Edits to a minibinder against ribosomal protein bL21

The target was the bacterial large ribosomal subunit protein bL21, or possibly one domain of it.

Target sequence: MYAVIESGGKQHRVVEGETLKLEKIDVPTGGSIEFDRVLLIGGDSVKIGTPLVAGGKVTAEVVAHGRHGKIKIVKFNRRKHYRRETGHRQWYTEVKITGITA

Starting binder sequence: SLERYRRQIREILRQFREGLRAEGASEERIEEVLEKLEKMGEKVDDEELYREFLMEVADEFFDVLEEVRERRNQ

Backbone model:
Amino acid sequence: MYAVIESGGKQHRVVEGETLKLEKIDVPTGGSIEFDRVLLIGGDSVKIGTPLVAGGKVTAEVVAHGRHGKIKIVKFNRRKHYRRETGHRQWYTEVKITGITA
Amino acid sequence: SLERYRRQIREILRQFREGLRAEGASEERIEEVLEKLEKMGEKVDDEELYREFLMEVADEFFDVLEEVRERRNQ
């Protein structure tokens, strides 16, 4: 069973038992999350929301919090001596999908 | 049965159209994708092809939704 959910202003395809990284959610590691903005649920059939699937819920457990790695860009623009501030990275929350309910 | 697949596919495509309309996709874009999905659906005659069809519907839904939301954020 899979779903498309909306979290952090982005849509995410999720499958039961999958882990994925989302925009930071202020829930401690081991905590439970319920996503009620479900746009599509699929399995033996498909339900598509208009815009949300009525009664759709996706549950998850927080596995970890972390920061995305710095983007490594190979740059040979030696004629410009500007510096980029590349130390600012977004926090993410890694979750494991524990259930999808329609 | 083949008739059951046909009925289920018709309902899925109806929901697909209505769902993307609710998200603000253009009728032209919706019809373009539906034409593709209808052709794929016409070939479905077993459970494996049916599951592949369902996955394609979900993929296309996600792609069109992403396009619509990117346009709004510009």
């Amino acid at each position: 069973m899979y779903a498309v959910i909306e979290s952090g202003g982005k849509q995410h395809r999720v499958v039961e038992g999958e882990t994925l990284k989302l925009e930071k959610i202020d829930v401690p590691t081991g905590g439970s999350i319920e996503f009620d903005r479900v746009l599509l649920i699929g399995g033996d059939s498909v339900k598509i929301g208009t815009p949300l699937v009525a009664g759709g819920k996706v549950t998850a457990e927080v596995v970890a919090h972390g920061r995305h790695g710095k983007i490594k860009i190979v740059k040979f623009n030696r004629r410009k001596h500007y510096r980029r501030e590349t130390g600012h990275r977004q926090w993410y929350t890694e979750v494991k999908i524990t259930g999808i309910t329609a | 049965s083949l008739e059951r697949y046909r009925r289920q596919i018709r309902e899925i495509l109806r929901q697909f159209r209505e769902g993307l309309r609710a998200e603000g996709a253009s009728e032209e874009r919706i019809e373009e994708v539906l034409e593709k999905l209808e052709k794929m659906g016409e070939k479905v005659d077993d459970e494996e092809l049916y599951r592949e069809f369902l996955m394609e519907v979900a993929d296309e839904f996600f792609d069109v939704l992403e396009e619509v939301r990117e346009r709004r954020n510009q």

All structures and outcomes described here were computed, and none was checked by experiment.

The first variant, F16L/A58H, was predicted to bind far worse than the starting design. F16, on the binder's first helix, had rested against target I48, and A58, on its third helix, against target Y2 and L40. The variant could not be placed reliably on the target. Shrinking one nonpolar side chain and putting a polar ring beside L40 could each have contributed. The starting sequence remained the working design.

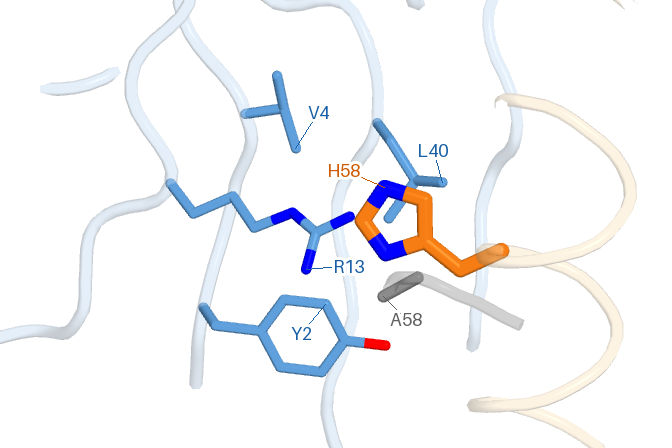
A58H near target Y2, V4, R13 and L40, with the old side chain in gray, the new one in orange and target residues in blue. These views use one predicted model apiece and draw its polar contacts as dashes; a bond that most other predictions lack is treated as absent in the text.

G19N/A22E ranked lower and was dropped. Both positions lay on the first helix, where G19 had grazed target I48, G49 and T50, and A22 had packed against the target loop at T50 and P51. No dependable binding pose emerged. Small residues let a helix approach a surface closely, so the longer, polar replacements may have been difficult to accommodate.

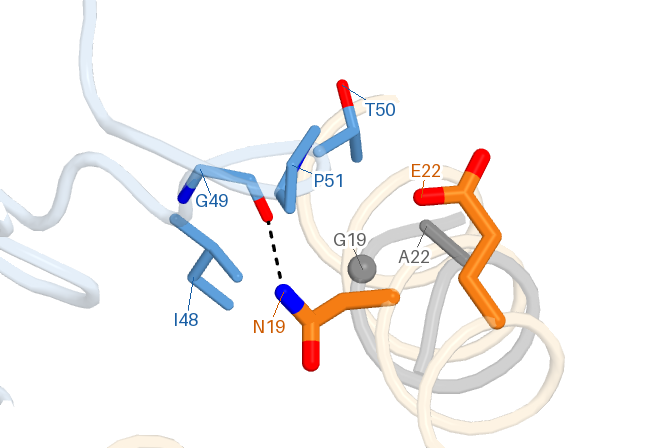
G19N and A22E beside target I48, G49, T50 and P51.

The predicted effect of L54N/N73Q, both on the third helix, was positive. L54 had packed against target S45 and V46 and formed a backbone hydrogen bond to target Y2. N54 kept the packing and instead hydrogen-bonded to the backbone of V46, a suitable partner for a short amide. Q73 only brushed target G9, whereas N73 had made no consistent contact. The contacts pointed to position 54, but the edits were not tested separately, and both entered the working design.

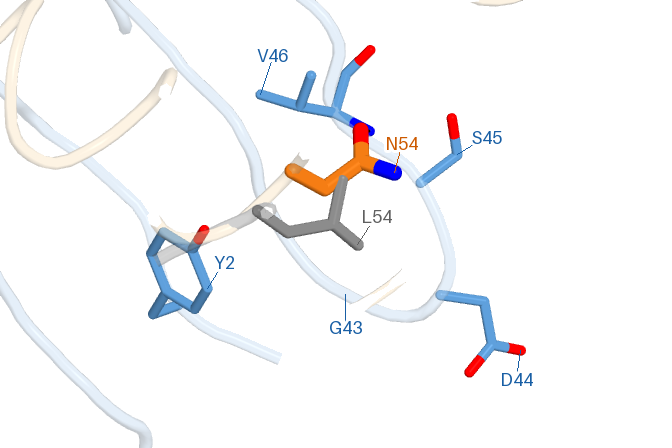
L54N with target Y2, G43, D44, S45 and V46.

I12Q, on the first helix, was predicted to bind worse. Both isoleucine and glutamine packed against target V46, so the contacts alone did not explain the decline. A long, flexible amide may have fitted against valine less well than a compact, branched side chain. I12 was retained.

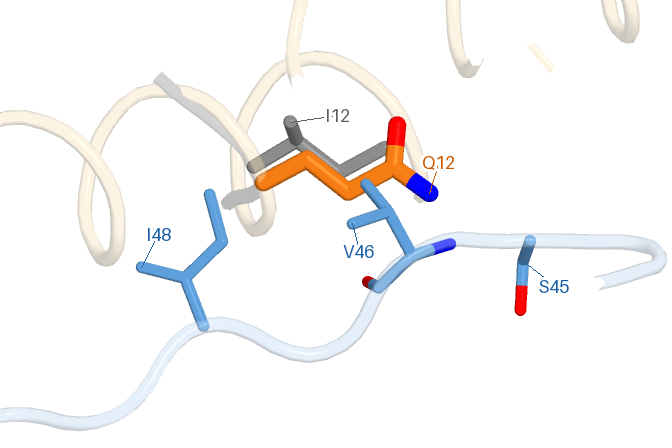
I12Q near target S45, V46 and I48.

F16R/E18K ranked far lower and was discarded. In the working design, binder F16 lay against target I48 and binder E18 against target T50, but the variant's position on the target was uncertain. Arginine put a charge where an aromatic ring had covered a nonpolar residue, which was a plausible cost. The simultaneous charge reversal at position 18 could also have mattered.

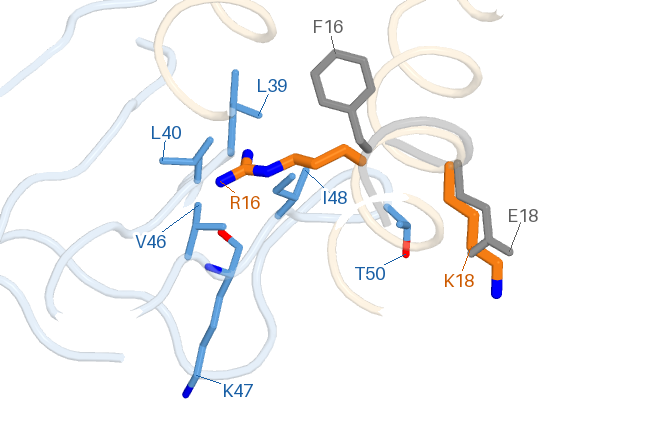
F16R and E18K laid onto the earlier design's pose, with target L39, L40, V46, K47, I48 and T50.

For N54M/V57T, the predicted effect was negative. M54 packed along target D44, S45 and V46 but lacked the hydrogen bond that asparagine had made to the V46 backbone. One turn along the third helix, V57 had lightly touched target V46 and I48, and T57 grazed only I48. The lost bond or the new hydroxyl beside a nonpolar surface may have outweighed methionine's longer reach. Neither edit was kept.

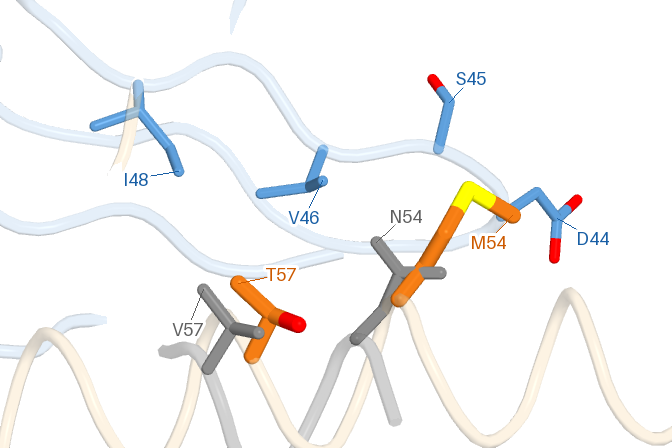
N54M and V57T with target D44, S45, V46 and I48.

M55F/F61L was predicted to bind far worse, leaving the working design unchanged. On the third helix, M55 had made only marginal contact with target Y2, while F61 had packed into the hydrophobic patch of target L39, L40 and I48. The variant yielded no trustworthy pose. Leucine may have filled that patch too poorly, although crowding by the new ring at position 55 could not be excluded.

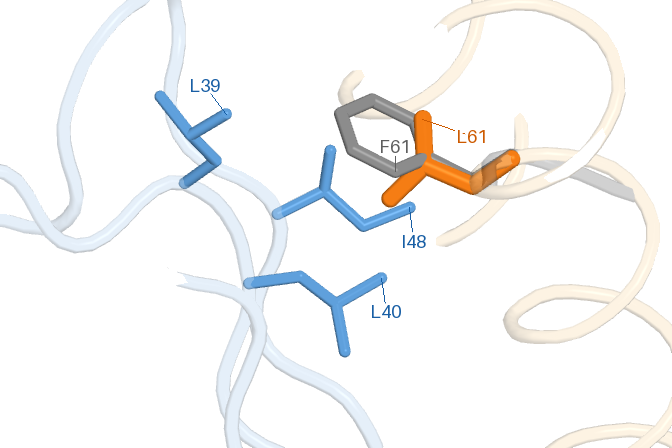
F61L laid onto the earlier design's pose, with target L39, L40 and I48.

E23M/N54W also ranked far lower and was set aside. E23, on the first helix, had skimmed target L39 and P51, and binder N54 had fitted against target S45 and V46. With no reliable placement of the variant, the cause remained open. One possibility was that tryptophan was too bulky to lie along the target backbone where asparagine had hydrogen-bonded.

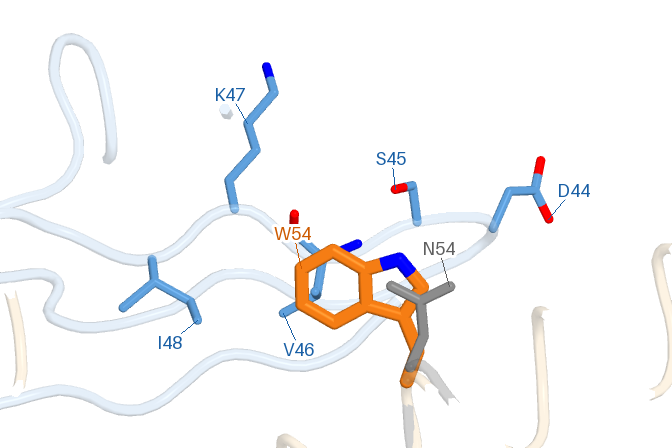
N54W laid onto the earlier design's pose, with target D44, S45, V46, K47 and I48.

I12W/F16L had a strongly negative predicted effect. W12 still packed on target V46 and added a hydrogen bond to target S45, while L16 still met target I48. Binder N54 gained a hydrogen bond to target Y2 but lost its packing on S45. These modest changes did not account for so large a decline, though trading bulk between neighboring helical turns might have spoiled the fit. The pair was not adopted.

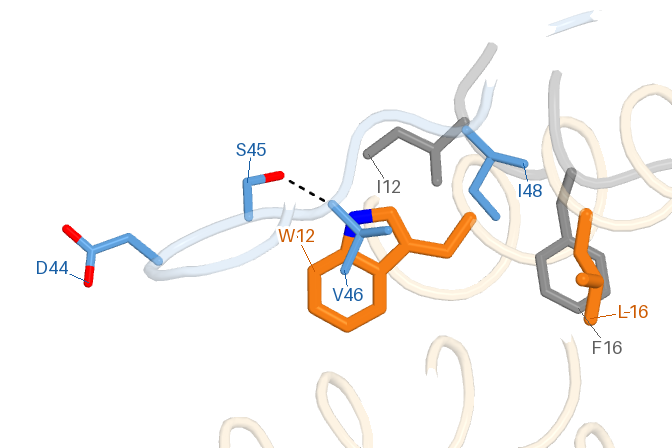
I12W and F16L with target D44, S45, V46 and I48.

E23L was predicted to bind better and joined the working design. Glutamate had only skirted target L39 and P51, whereas leucine packed against P51. The nonpolar proline ring offers little to a carboxylate, so a hydrophobic neighbor probably suited it better. Elsewhere, binder R69 gained a hydrogen bond to target Q11.

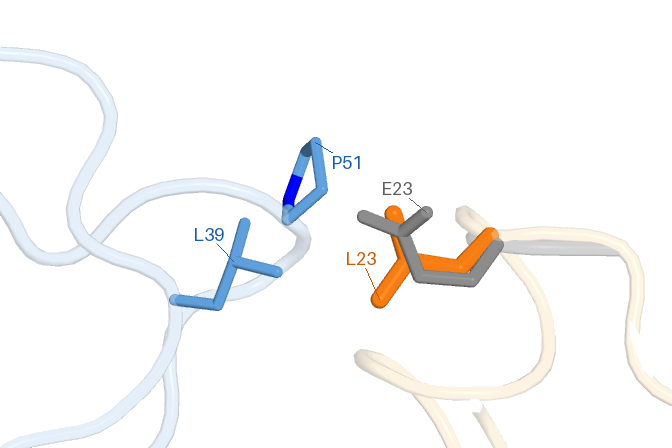
E23L beside target L39 and P51.

I12T/L65K ranked far lower and was not carried forward. Binder I12 had contacted target V46, and L65, on the third helix, had contacted target Q11. The variant did not settle into a credible pose. Both edits made an interface residue more polar, and lysine also brought a charge that could have been costly to bury, but this comparison could not separate them.

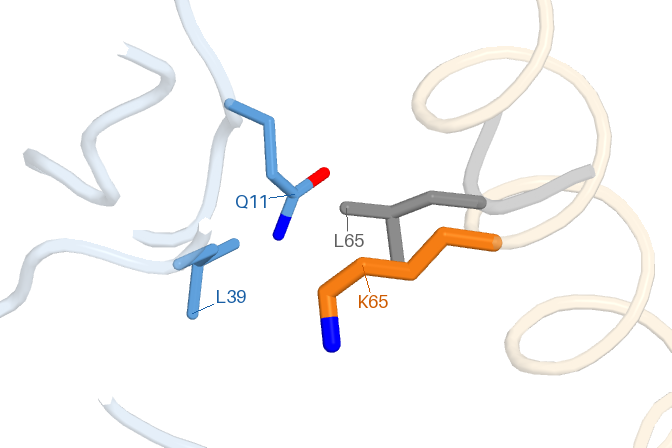
L65K near target Q11 and L39.

The predicted effect of F61V/R69K was strongly negative, and both original residues stayed. Binder F61 had covered target L39, L40 and I48, while binder R69 had formed a salt bridge with target E6 and a hydrogen bond with target Q11. How the variant would sit was unresolved. Valine probably left the hydrophobic patch underfilled, and lysine, although still positive, lacked arginine's broad hydrogen-bonding group.

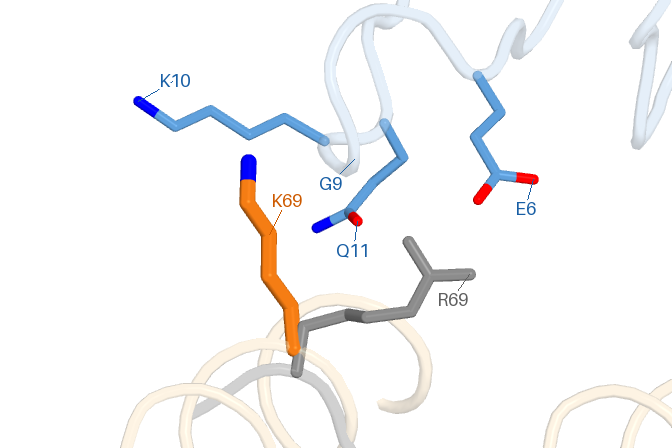
R69K laid onto the earlier design's pose, with target E6, G9, K10 and Q11.

A58F ranked higher and became part of the working design. Alanine had touched target Y2 and L40, and phenylalanine extended this packing to target V4 and R13, suggesting that it filled spare room over the strands. Binder A22, M55 and F61 gained packing on target T50, Y2 and V4, respectively, while binder E18 lost contact with target T50 and binder Y50 with target S45. Size alone was therefore unlikely to explain the earlier F16L/A58H result.

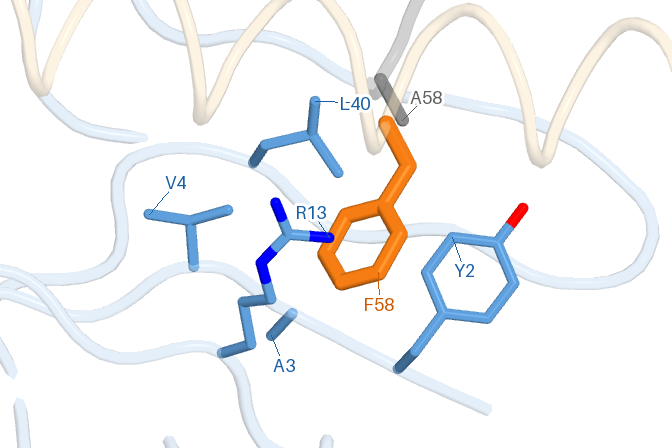
A58F with target Y2, A3, V4, R13 and L40.

I12T on its own ranked about the same as the working design and was not adopted. Threonine packed against target V46 as isoleucine had, perhaps because it shares isoleucine's branching near the backbone and retains a methyl group. This tolerance made L65K the likelier cause of the earlier I12T/L65K decline, although that pair had been tested before A58F was added.

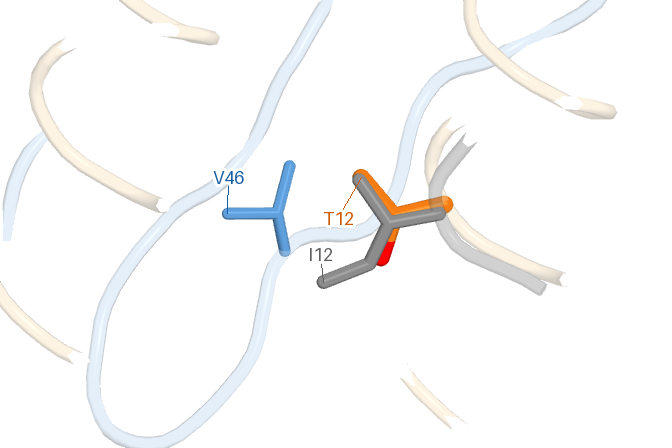
I12T beside target V46.

F62M was predicted to bind far worse, and phenylalanine was kept. From the third helix, F62 had spanned target V4, Q11, H12 and R13, whereas methionine reached only V4. Binder R69 also lost its hydrogen bond to target Q11, and a new bond from binder N54 to the backbone of target G43 did not compensate. A broad, flat ring apparently covered this strand surface in a way that a flexible chain could not.

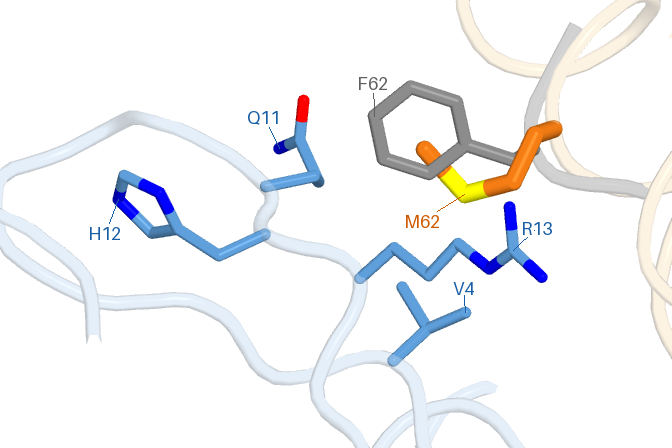
F62M with target V4, Q11, H12 and R13.

For I12T/L65A, the predicted effect was positive, and both edits were kept. T12 still packed on target V46 and A65 on target Q11. Because I12T alone had been neutral in the same working design, the gain probably came from L65A or from the combination. Alanine may have allowed a closer approach to Q11, but the contacts did not explain the improvement: binder F58 lost its packing on target L40, and binder D63 lost a salt bridge with target R13.

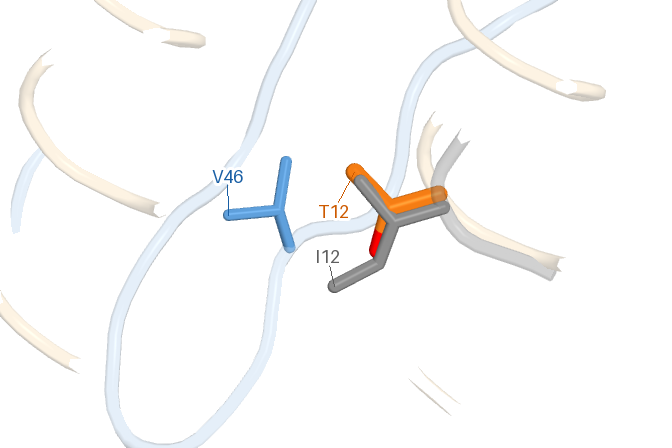
I12T next to target V46.

That variant, carrying I12T/E23L/L54N/A58F/L65A/N73Q, was the best overall. It ranked far higher than the starting design, and its interface was predicted with confidence.

Final binder sequence: SLERYRRQIRETLRQFREGLRALGASEERIEEVLEKLEKMGEKVDDEELYREFNMEVFDEFFDVAEEVRERRQQ

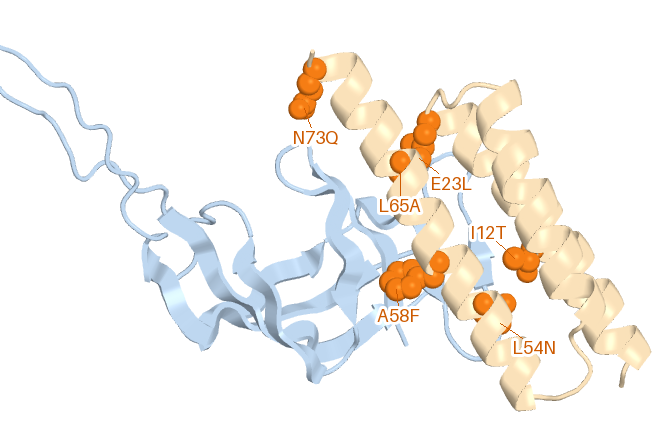
The final complex, with the target in pale blue, the binder in pale orange and side chains that differ from the start as orange spheres.

Overall, the predictions favored an aromatic core on the binder's third helix, with F58 against target Y2, A3, V4 and R13, F61 against V4, L39, L40 and I48, and F62 against V4 and Q11 through R13. Around it, binder D59 formed a salt bridge with target R13, and binder M55, A65 and R69 packed against target Y2, Q11 and G9 through Q11, respectively. A short amide was favored at position 54 beside target V46, although its hydrogen bond was not evident in the final model. On the first helix, the preferred arrangement was isoleucine or threonine at 12 against target V46, F16 on target I48 with Q15 bonding to that residue's backbone, small residues at 19 and 22 by the target's T50 and P51 loop, and leucine at 23 against P51.

The clearest edits to avoid were F62M and, less severely, I12Q, each tested alone. The predictions also disfavored replacing F16 or F61, placing long polar residues at 19 and 22, using methionine or tryptophan at 54, and putting lysine at 65, though this evidence came only from paired edits.